The target was a glyoxalase from Saccharomonospora piscinae.

Target sequence: MAPMLFAGIAVRDHAAAVPWYEKFFGRPASFEATETESVWGLAEHGWVYVVERPADAGHALLTIMVDDLDATVADVDGRGIKPERRESYDNGARKVLYQDPDGNEISYAWAPRD

Starting nanobody, numbered sequentially along the chain: EVQLAESGGGLVEPGGSLRLSCAASGRTSKFLETGWGRQAPGKQRELVATISVGGSTDYVDSVKGRFTISRDNAKNTVYLQMNSLKPEDTAVYYCNAVIYLGMGLYETSWGQGTQVTVSS

In silico complex, binder last:
């Protein structure tokens, strides 16, 4: 079986954070693990869990590669979430960076194929 | 704390069809994946079909095109439609679930099994 990846995003207040992630991902969590942990499936073996851990809040750094960055960013914008900044790289890749209310960084990115 | 109950097994002639059901109860909202395994006499149990919480399916080569896994979330039930059955499909079929425990941990649970016999 291929490895399963669970990426943790620590937040100060889970109930306050969930609405931001619902807007960011454009859907409710795939399930609630506890009253203070919500889980989104992003890929077949890739998961993000948003969990109340105030001491660790704000230190996550995630990048999600997508097929159509412009469409993805337009959808996020339509849900009221604005990026922190945009980056372009020498190889033609692009990244659009977002911050949640605790300062966790979640980005969408795209890169040219070979 | 999760119970898995299989039904739908039986005796069928080669070429026939059966539909297996797995009813899940308990803490079912935390399933990452559900599926079916089988164990033939004298062999190790093998997973034959899986369906993720997102709906992606996977099958072993020996059943591709003949078996179909599906899920009804409202009923907490997983199905295995088995068509074009062969004698080598004879086995005890077990429901399987991968359950999220939190903080990136998970466990696997199996049901009690239902007998499928394909014989003339």
């Amino acid at each position: 079986m291929a490895p399963m990846l669970f990426a943790g995003i620590a937040v100060r207040d889970h109930a306050a954070a969930v609405p931001w992630y619902e807007k960011f991902f454009g859907r409710p969590a795939s399930f609630e693990a506890t009253e203070t942990e919500s889980v989104w499936g992003l890929a077949e073996h890739g998961w993000v869990y948003v969990v109340e851990r105030p001491a660790d809040a704000g230190h996550a750094l995630l990048t999600i590669m997508v097929d159509d960055l412009d469409a993805t960013v337009a959808d996020v914008d339509g849900r009221g979430i604005k990026p922190e900044r945009r980056e372009s790289y020498d190889n033609g890749a692009r990244k659009v960076l977002y911050q949640d209310p605790d300062g966790n960084e979640i980005s969408y990115a795209w890169a040219p194929r070979d | 704390e999760v119970q898995l109950a299989e039904s739908g097994g039986g005796l069928v002639e080669p070429g026939g069809s059966l539909r297996l059901s797995c009813a899940a109860s308990g803490r079912t909202s935390k399933f990452l994946e559900t599926g079916w395994g089988r164990q033939a006499p004298g062999k190790q149990r093998e997973l034959v079909a899986t369906i993720s919480v997102g709906g992606s399916t996977d099958y072993v080569d020996s059943v591709k095109g003949r078996f179909t896994i599906s899920r009804d979330n409202a009923k907490n039930t997983v199905y295995l439609q088995m068509n074009s059955l062969k004698p080598e499909d004879t086995a005890v079929y077990y429901c399987n679930a991968v359950i999220y425990l939190g903080m990136g941990l998970y466990e696997t649970s199996w049901g009690q099994g239902t007998q499928v016999t394909v014989s003339s």

Nothing was measured in a lab: the structures were predicted, and each effect was judged from the computed interface.

The first mutant combined Ser29→Ile, Tyr100→Met, Gly102→Glu and Tyr106→Trp in the nanobody, and predicted binding was greatly reduced. In the starting design, Tyr100 in the CDR3 loop lay against the target's Phe6, Phe31, Ala33, Glu37 and Val39 and hydrogen-bonded to Glu37. Nearby, Tyr106 rested on the target's Met4 and Phe6, and Gly102 grazed its Ala33 and Glu37, while Ser29 in CDR1 brushed its Phe31.

The mutant could not be placed reliably on the target. Losing the ring at position 100 may have hurt, as may bringing a negative charge near the target's Glu37, but the four mutations could not be judged separately.

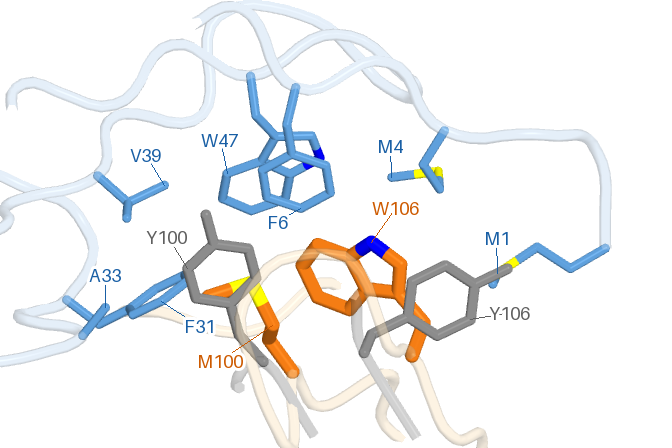
Tyr100→Met and Tyr106→Trp near the target's Met4, Phe6, Phe31 and Val39, with old side chains in gray, new ones in orange and target residues in blue. Only one of the repeated predictions is pictured each time, with dashes for its possible hydrogen bonds; the text goes by what most predictions agree on, which may be fewer bonds.

Tyr100→Ser, made alone on the starting design, was predicted to bind far more weakly. Again no trustworthy bound arrangement emerged. Serine keeps a hydroxyl but is much too short to cover the hydrophobic surface that tyrosine did, which suggested that the large ring helped anchor the nanobody. The starting design remained the best so far.

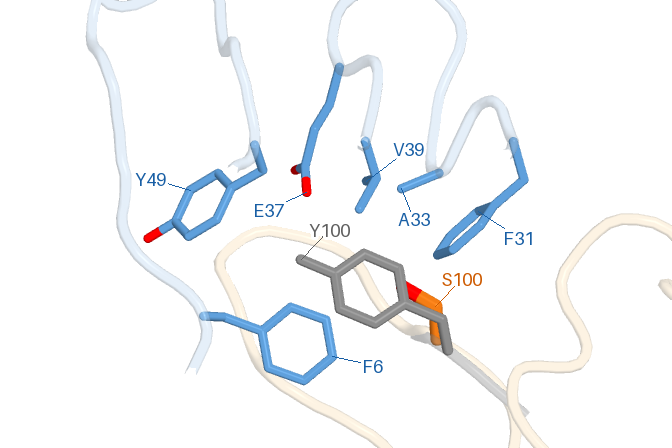
Tyr100→Ser among the target's Phe6, Phe31, Ala33, Glu37, Val39 and Tyr49.

In CDR2, Val53→Thr improved predicted binding. Valine had sat against the target's Trp47, whereas threonine only grazed it. The two side chains have nearly the same shape, with a hydroxyl in place of a methyl group, and the lighter contact did not explain the gain. This mutant became the best design so far.

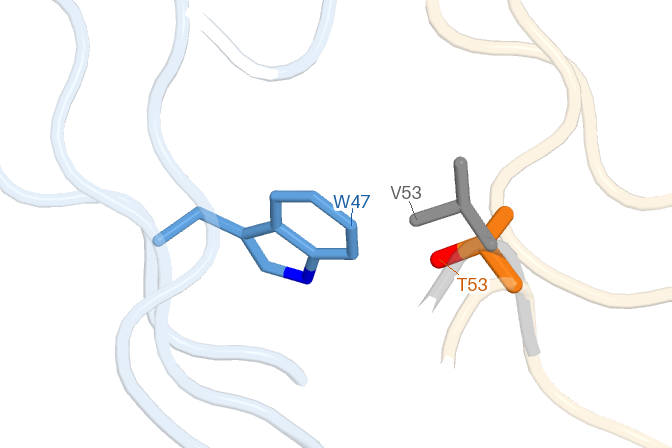
Val53→Thr beside the target's Trp47.

Adding Lys30→Asn in CDR1 gave a mutant predicted to bind more tightly. The lysine had leaned on the target's Ala33 and hydrogen-bonded to its backbone. The shorter asparagine settled against the target's Phe31 instead, and the nanobody's Arg27 gained a hydrogen bond to the backbone of the target's Glu32. Part of the benefit may therefore have been indirect, through a better position for a neighbor in the loop. Asn30 was kept.

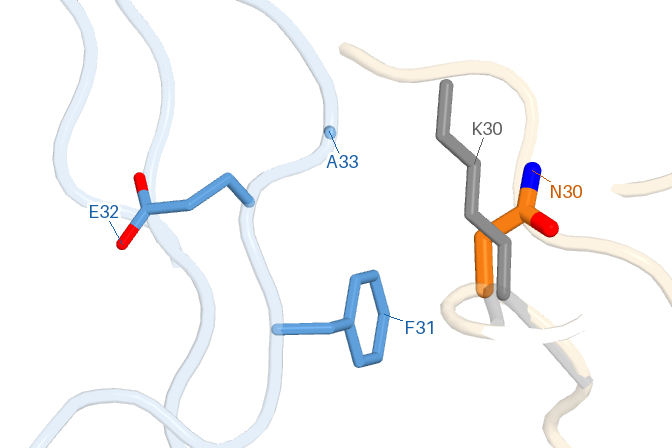
Lys30→Asn with the target's Phe31, Glu32 and Ala33.

The next mutant brought Ser29→Asp, Asp58→Glu, Gly102→Ser and Met103→Leu together, and predicted binding was improved. In CDR3, Ser102 formed a hydrogen bond to the target's Glu37, which glycine had only brushed. Leu103 preserved the backbone hydrogen bond to that glutamate and the contact with the target's Val51, while giving up methionine's contact with the target's Arg53.

Elsewhere, Asp29 pressed more fully on the target's Phe31. In CDR2, Glu58 just reached the target's Met1, and the unmutated Ser56 came to rest on its Glu44. A hydroxyl is a natural partner for a carboxylate, so Ser102 was a plausible contributor, though it was never tested alone. All four mutations were carried forward.

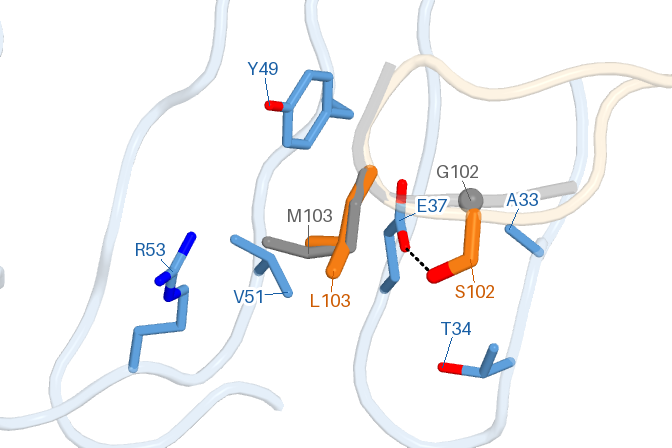
Met103→Leu and Gly102→Ser near the target's Glu37, Tyr49, Val51 and Arg53.

With Gly104→Val and Tyr106→Phe, both in CDR3, predicted binding was reduced. Valine made fuller contact with the target's Phe6 and Tyr49 than glycine had, and Phe106 stayed on Phe6. However, the nanobody's Ser102 lost its hydrogen bond to the target's Glu37, and its Leu32 and Ser56 drew away from the target's Met4 and Glu44, respectively. A branched residue replacing a flexible glycine may have shifted the fit, although the missing tyrosine hydroxyl could also have mattered. Neither mutation was kept.

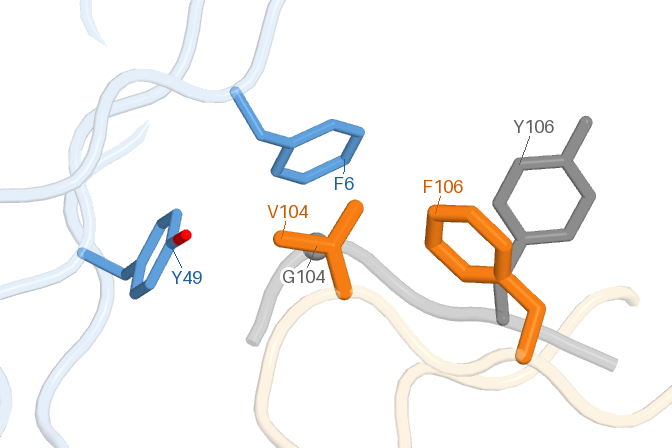
Gly104→Val and Tyr106→Phe with the target's Phe6 and Tyr49.

The CDR1 pair Asp29→Val and Leu32→Lys sharply reduced predicted binding and was dropped. Valine still met the target's Phe31, as aspartate had. Leu32, though, had spanned the target's Met4, Phe6, Phe31 and Trp47, and lysine retained only Met4. The nanobody also lost the contact of Asn30 with the target's Phe31, and the hydrogen bonds from Arg27 and Ser52 to the target's Glu32 and Glu44. The likeliest cause was a charged side chain on a hydrophobic patch, but the pair did not isolate it.

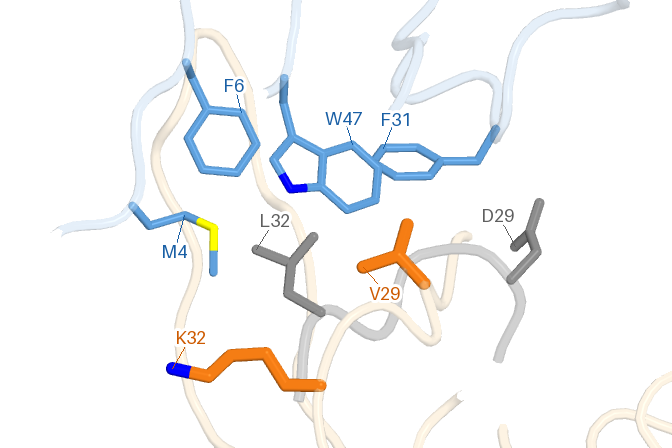
Leu32→Lys and Asp29→Val among the target's Met4, Phe6, Phe31 and Trp47.

The CDR2 pair Ser52→Gly and Gly54→Tyr improved predicted binding. Position 52 gave up its hydrogen bond to the target's Glu44. In exchange, Tyr54 spread across the target's Gly41, Ala43 and Glu44, where glycine had hardly made contact, and hydrogen-bonded to the backbone of Gly41. The nanobody's own backbone, from Thr53 through Ser56, now formed hydrogen bonds to that same Glu44.

Backbone NH groups in a turn can cradle a carboxylate, and that appeared to be happening here. Removing the serine may have opened room while the tyrosine steadied the loop, so the credit belonged to the pair. Both joined the best design so far.

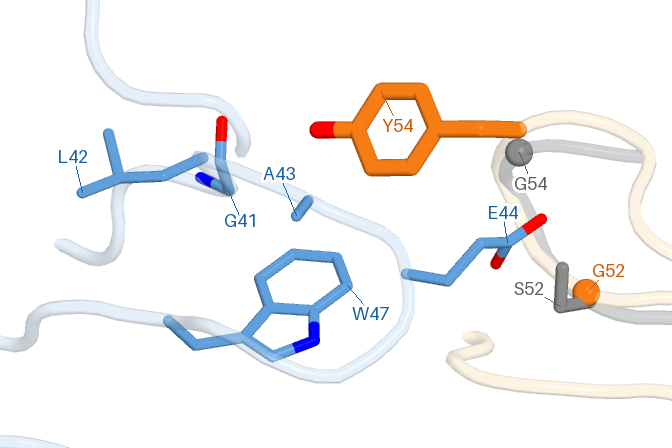
Gly54→Tyr and Ser52→Gly near the target's Gly41, Leu42, Ala43, Glu44 and Trp47.

In the same loop, Tyr54→Arg with Ser56→Gly left predicted binding essentially unchanged. Arginine lay along the target's Leu42, Ala43 and Glu44 and hydrogen-bonded to the backbone of Gly41 and Leu42, but it also approached the like charge of the target's Arg27. Positions 54 and 56 held their backbone bonds to the target's Glu44, while Gly55 lost its own. Gains and losses may have balanced, and Tyr54 and Ser56 stayed.

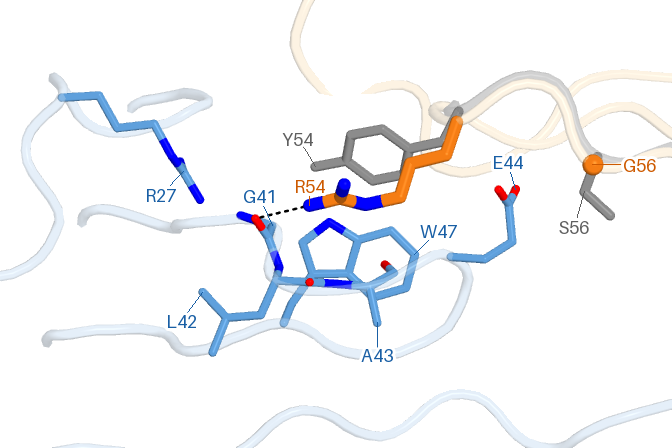
Tyr54→Arg and Ser56→Gly with the target's Arg27, Gly41, Leu42, Ala43 and Glu44.

Ser56→Gly by itself made no appreciable difference to predicted binding and was not adopted. The serine's packing against the target's Glu44 disappeared, but the backbone hydrogen bond survived. This position seemed to contribute mostly through its main chain, which glycine could supply equally well.

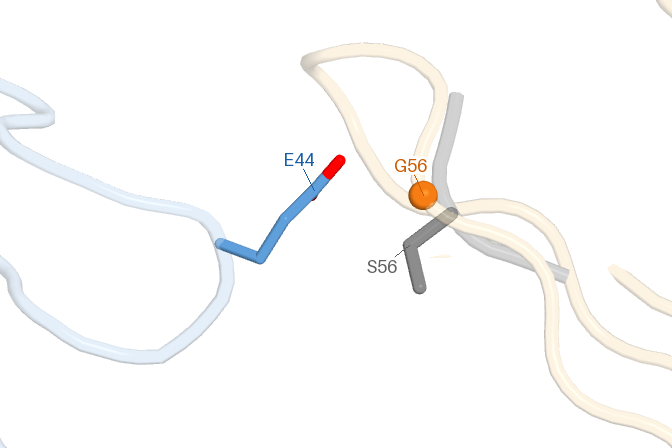
Ser56→Gly beside the target's Glu44.

After Thr108→Asp, toward the end of CDR3, predicted binding was about the same. Neither residue made lasting contact with the target, which probably explained why the new charge was tolerated. The nanobody's Leu103 picked up a contact with the target's Tyr49, to no evident benefit, and Thr108 was retained.

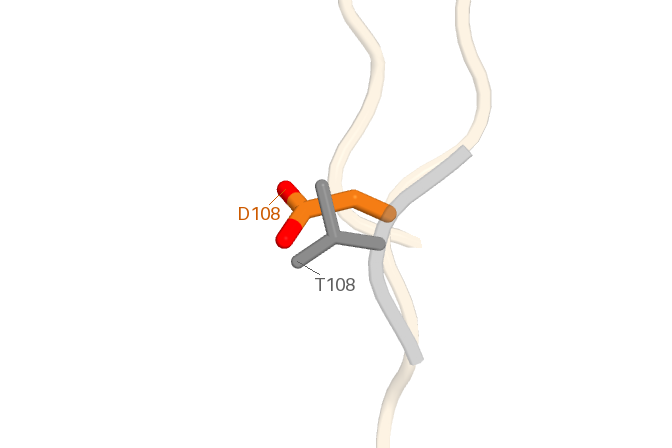
Thr108→Asp, with no target residue near enough to be drawn.

A mutant carrying only Gly104→Met was predicted to bind much more weakly. Glycine had sat lightly against the target's Phe6, Glu37 and Tyr49, whereas methionine found no stable partner. The nanobody's Tyr106 also came off the target's Phe6, although Leu103 gained packing against its Glu37 and Tyr49. Together with the earlier mutant containing Val104, this suggested that CDR3 needed glycine's small size or backbone freedom here. Gly104 stayed.

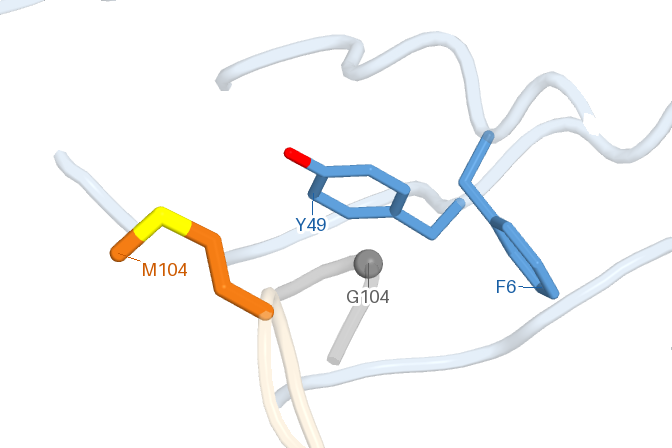
Gly104→Met near the target's Phe6 and Tyr49.

Combining Asn30→Val with Thr53→His left predicted binding roughly where it was. Valine took over the contact with the target's Phe31, and histidine maintained both the backbone bond to its Glu44 and the packing against its Trp47 that threonine by then made. The nanobody's Tyr54 added a hydrogen bond to the target's Ser30. Both positions appeared to accept other side chains that preserved their contacts, but the best design so far was not replaced.

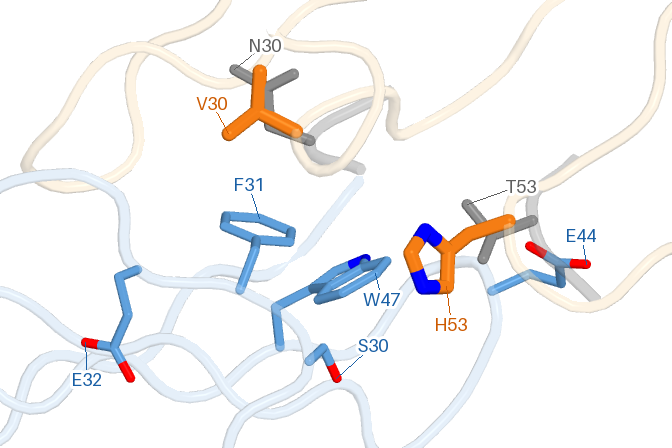
Thr53→His and Asn30→Val with the target's Ser30, Phe31, Glu44 and Trp47.

Back in CDR3, Tyr100→Phe reduced predicted binding. The ring still covered the target's Phe6, Phe31, Ala33 and Val39, and both it and Leu103 now reached the target's Tyr49. Without the hydroxyl, however, position 100 neither touched nor hydrogen-bonded to the target's Glu37. Serine had earlier caused a much larger setback, so the ring probably provided the basic fit and also held the hydroxyl within reach of the glutamate. Tyrosine was retained.

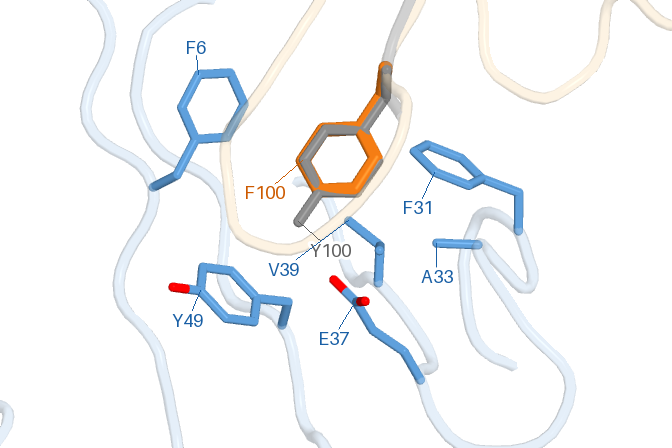
Tyr100→Phe among the target's Phe6, Phe31, Ala33, Glu37, Val39 and Tyr49.

For the combination of Glu33→Arg, Gly52→Ala, Leu101→Val and Tyr106→Glu, predicted binding was effectively unchanged. Arg33 in CDR1 made fuller contact with the target's Met1, while positions 52 and 101 still only skimmed its Glu44 and Ala33. Glu106 lay against the target's Phe6 as tyrosine had, and the nanobody's Leu32 lost contact with the target's Met4. An aromatic ring at 106 thus seemed dispensable in this combination, though opposing effects could have cancelled. None of the four was carried forward.

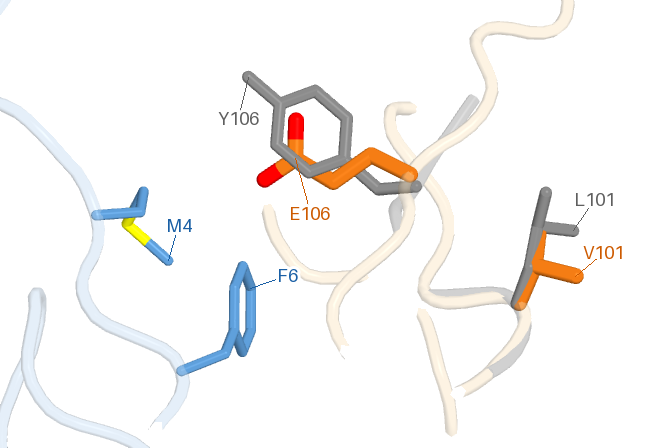
Tyr106→Glu and Leu101→Val with the target's Met4 and Phe6.

Gly55→Lys together with Tyr100→Lys greatly reduced predicted binding. Gly55 had offered a backbone hydrogen bond to the target's Glu44, and Tyr100 had bridged the hydrophobic patch and the target's Glu37. The mutant had no dependable placement from which to read new contacts. Losing the ring fitted the other results at position 100, but replacing a glycine in the CDR2 turn may have added to the damage. Both mutations were discarded.

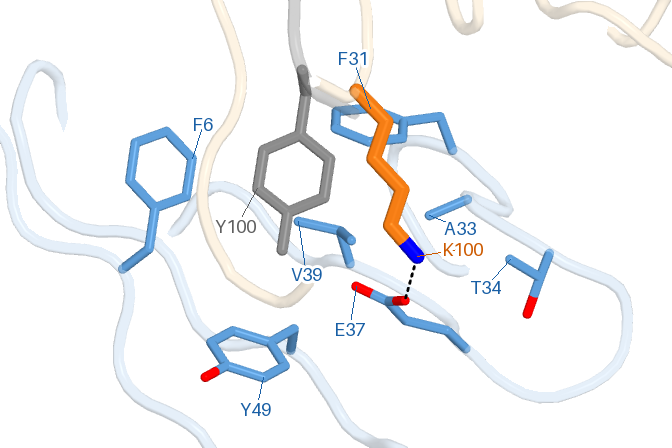
Tyr100→Lys near the target's Phe6, Phe31, Ala33, Glu37 and Val39.

The best design overall was the one completed by Ser52→Gly and Gly54→Tyr, which also carried Ser29→Asp, Lys30→Asn, Val53→Thr, Asp58→Glu, Gly102→Ser and Met103→Leu. It was predicted to bind far more tightly than the starting nanobody, and its interface was modelled with confidence.

Final sequence: EVQLAESGGGLVEPGGSLRLSCAASGRTDNFLETGWGRQAPGKQRELVATIGTYGSTEYVDSVKGRFTISRDNAKNTVYLQMNSLKPEDTAVYYCNAVIYLSLGLYETSWGQGTQVTVSS

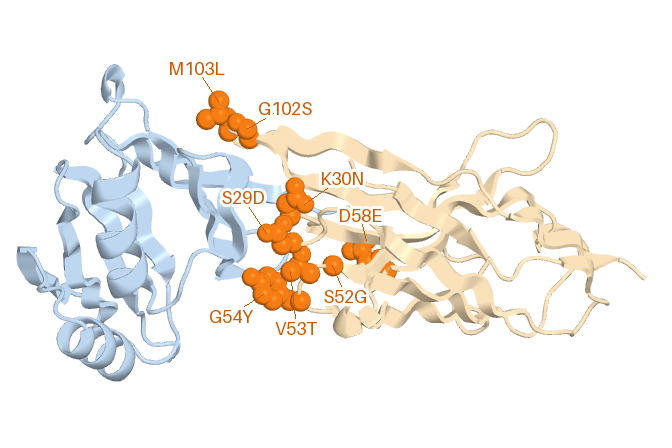
The whole final complex, with the target in pale blue, the nanobody in pale orange and the side chains that differ from the start as orange spheres.

So what did this target want from a binder? The predictions favored hydrophobic cover for its strands, with hydrogen bonds to the glutamates alongside. Tyrosine at nanobody position 100 supplied both, with its ring on the target's Phe6, Phe31 and Val39 and its hydroxyl at Glu37. Leu32 extended the cover to the target's Met4 and Trp47, while Ser102 and the backbone of Leu103 also engaged its Glu37.

In CDR2, the predictions favored a backbone turned toward the target's Glu44 from positions 53 to 56, with a small residue at 52 and a large one, tyrosine or arginine, at 54. Threonine was preferred to valine at 53. In CDR1, asparagine was preferred to lysine at 30, lying with Asp29 on the target's Phe31 while the nanobody's Arg27 bonded to the neighboring backbone. Positions 56 and 108 tolerated the mutations tried.

The predictions argued against replacing Tyr100, even with phenylalanine, against adding bulk at Gly104 and, less certainly, against putting a charge in place of Leu32.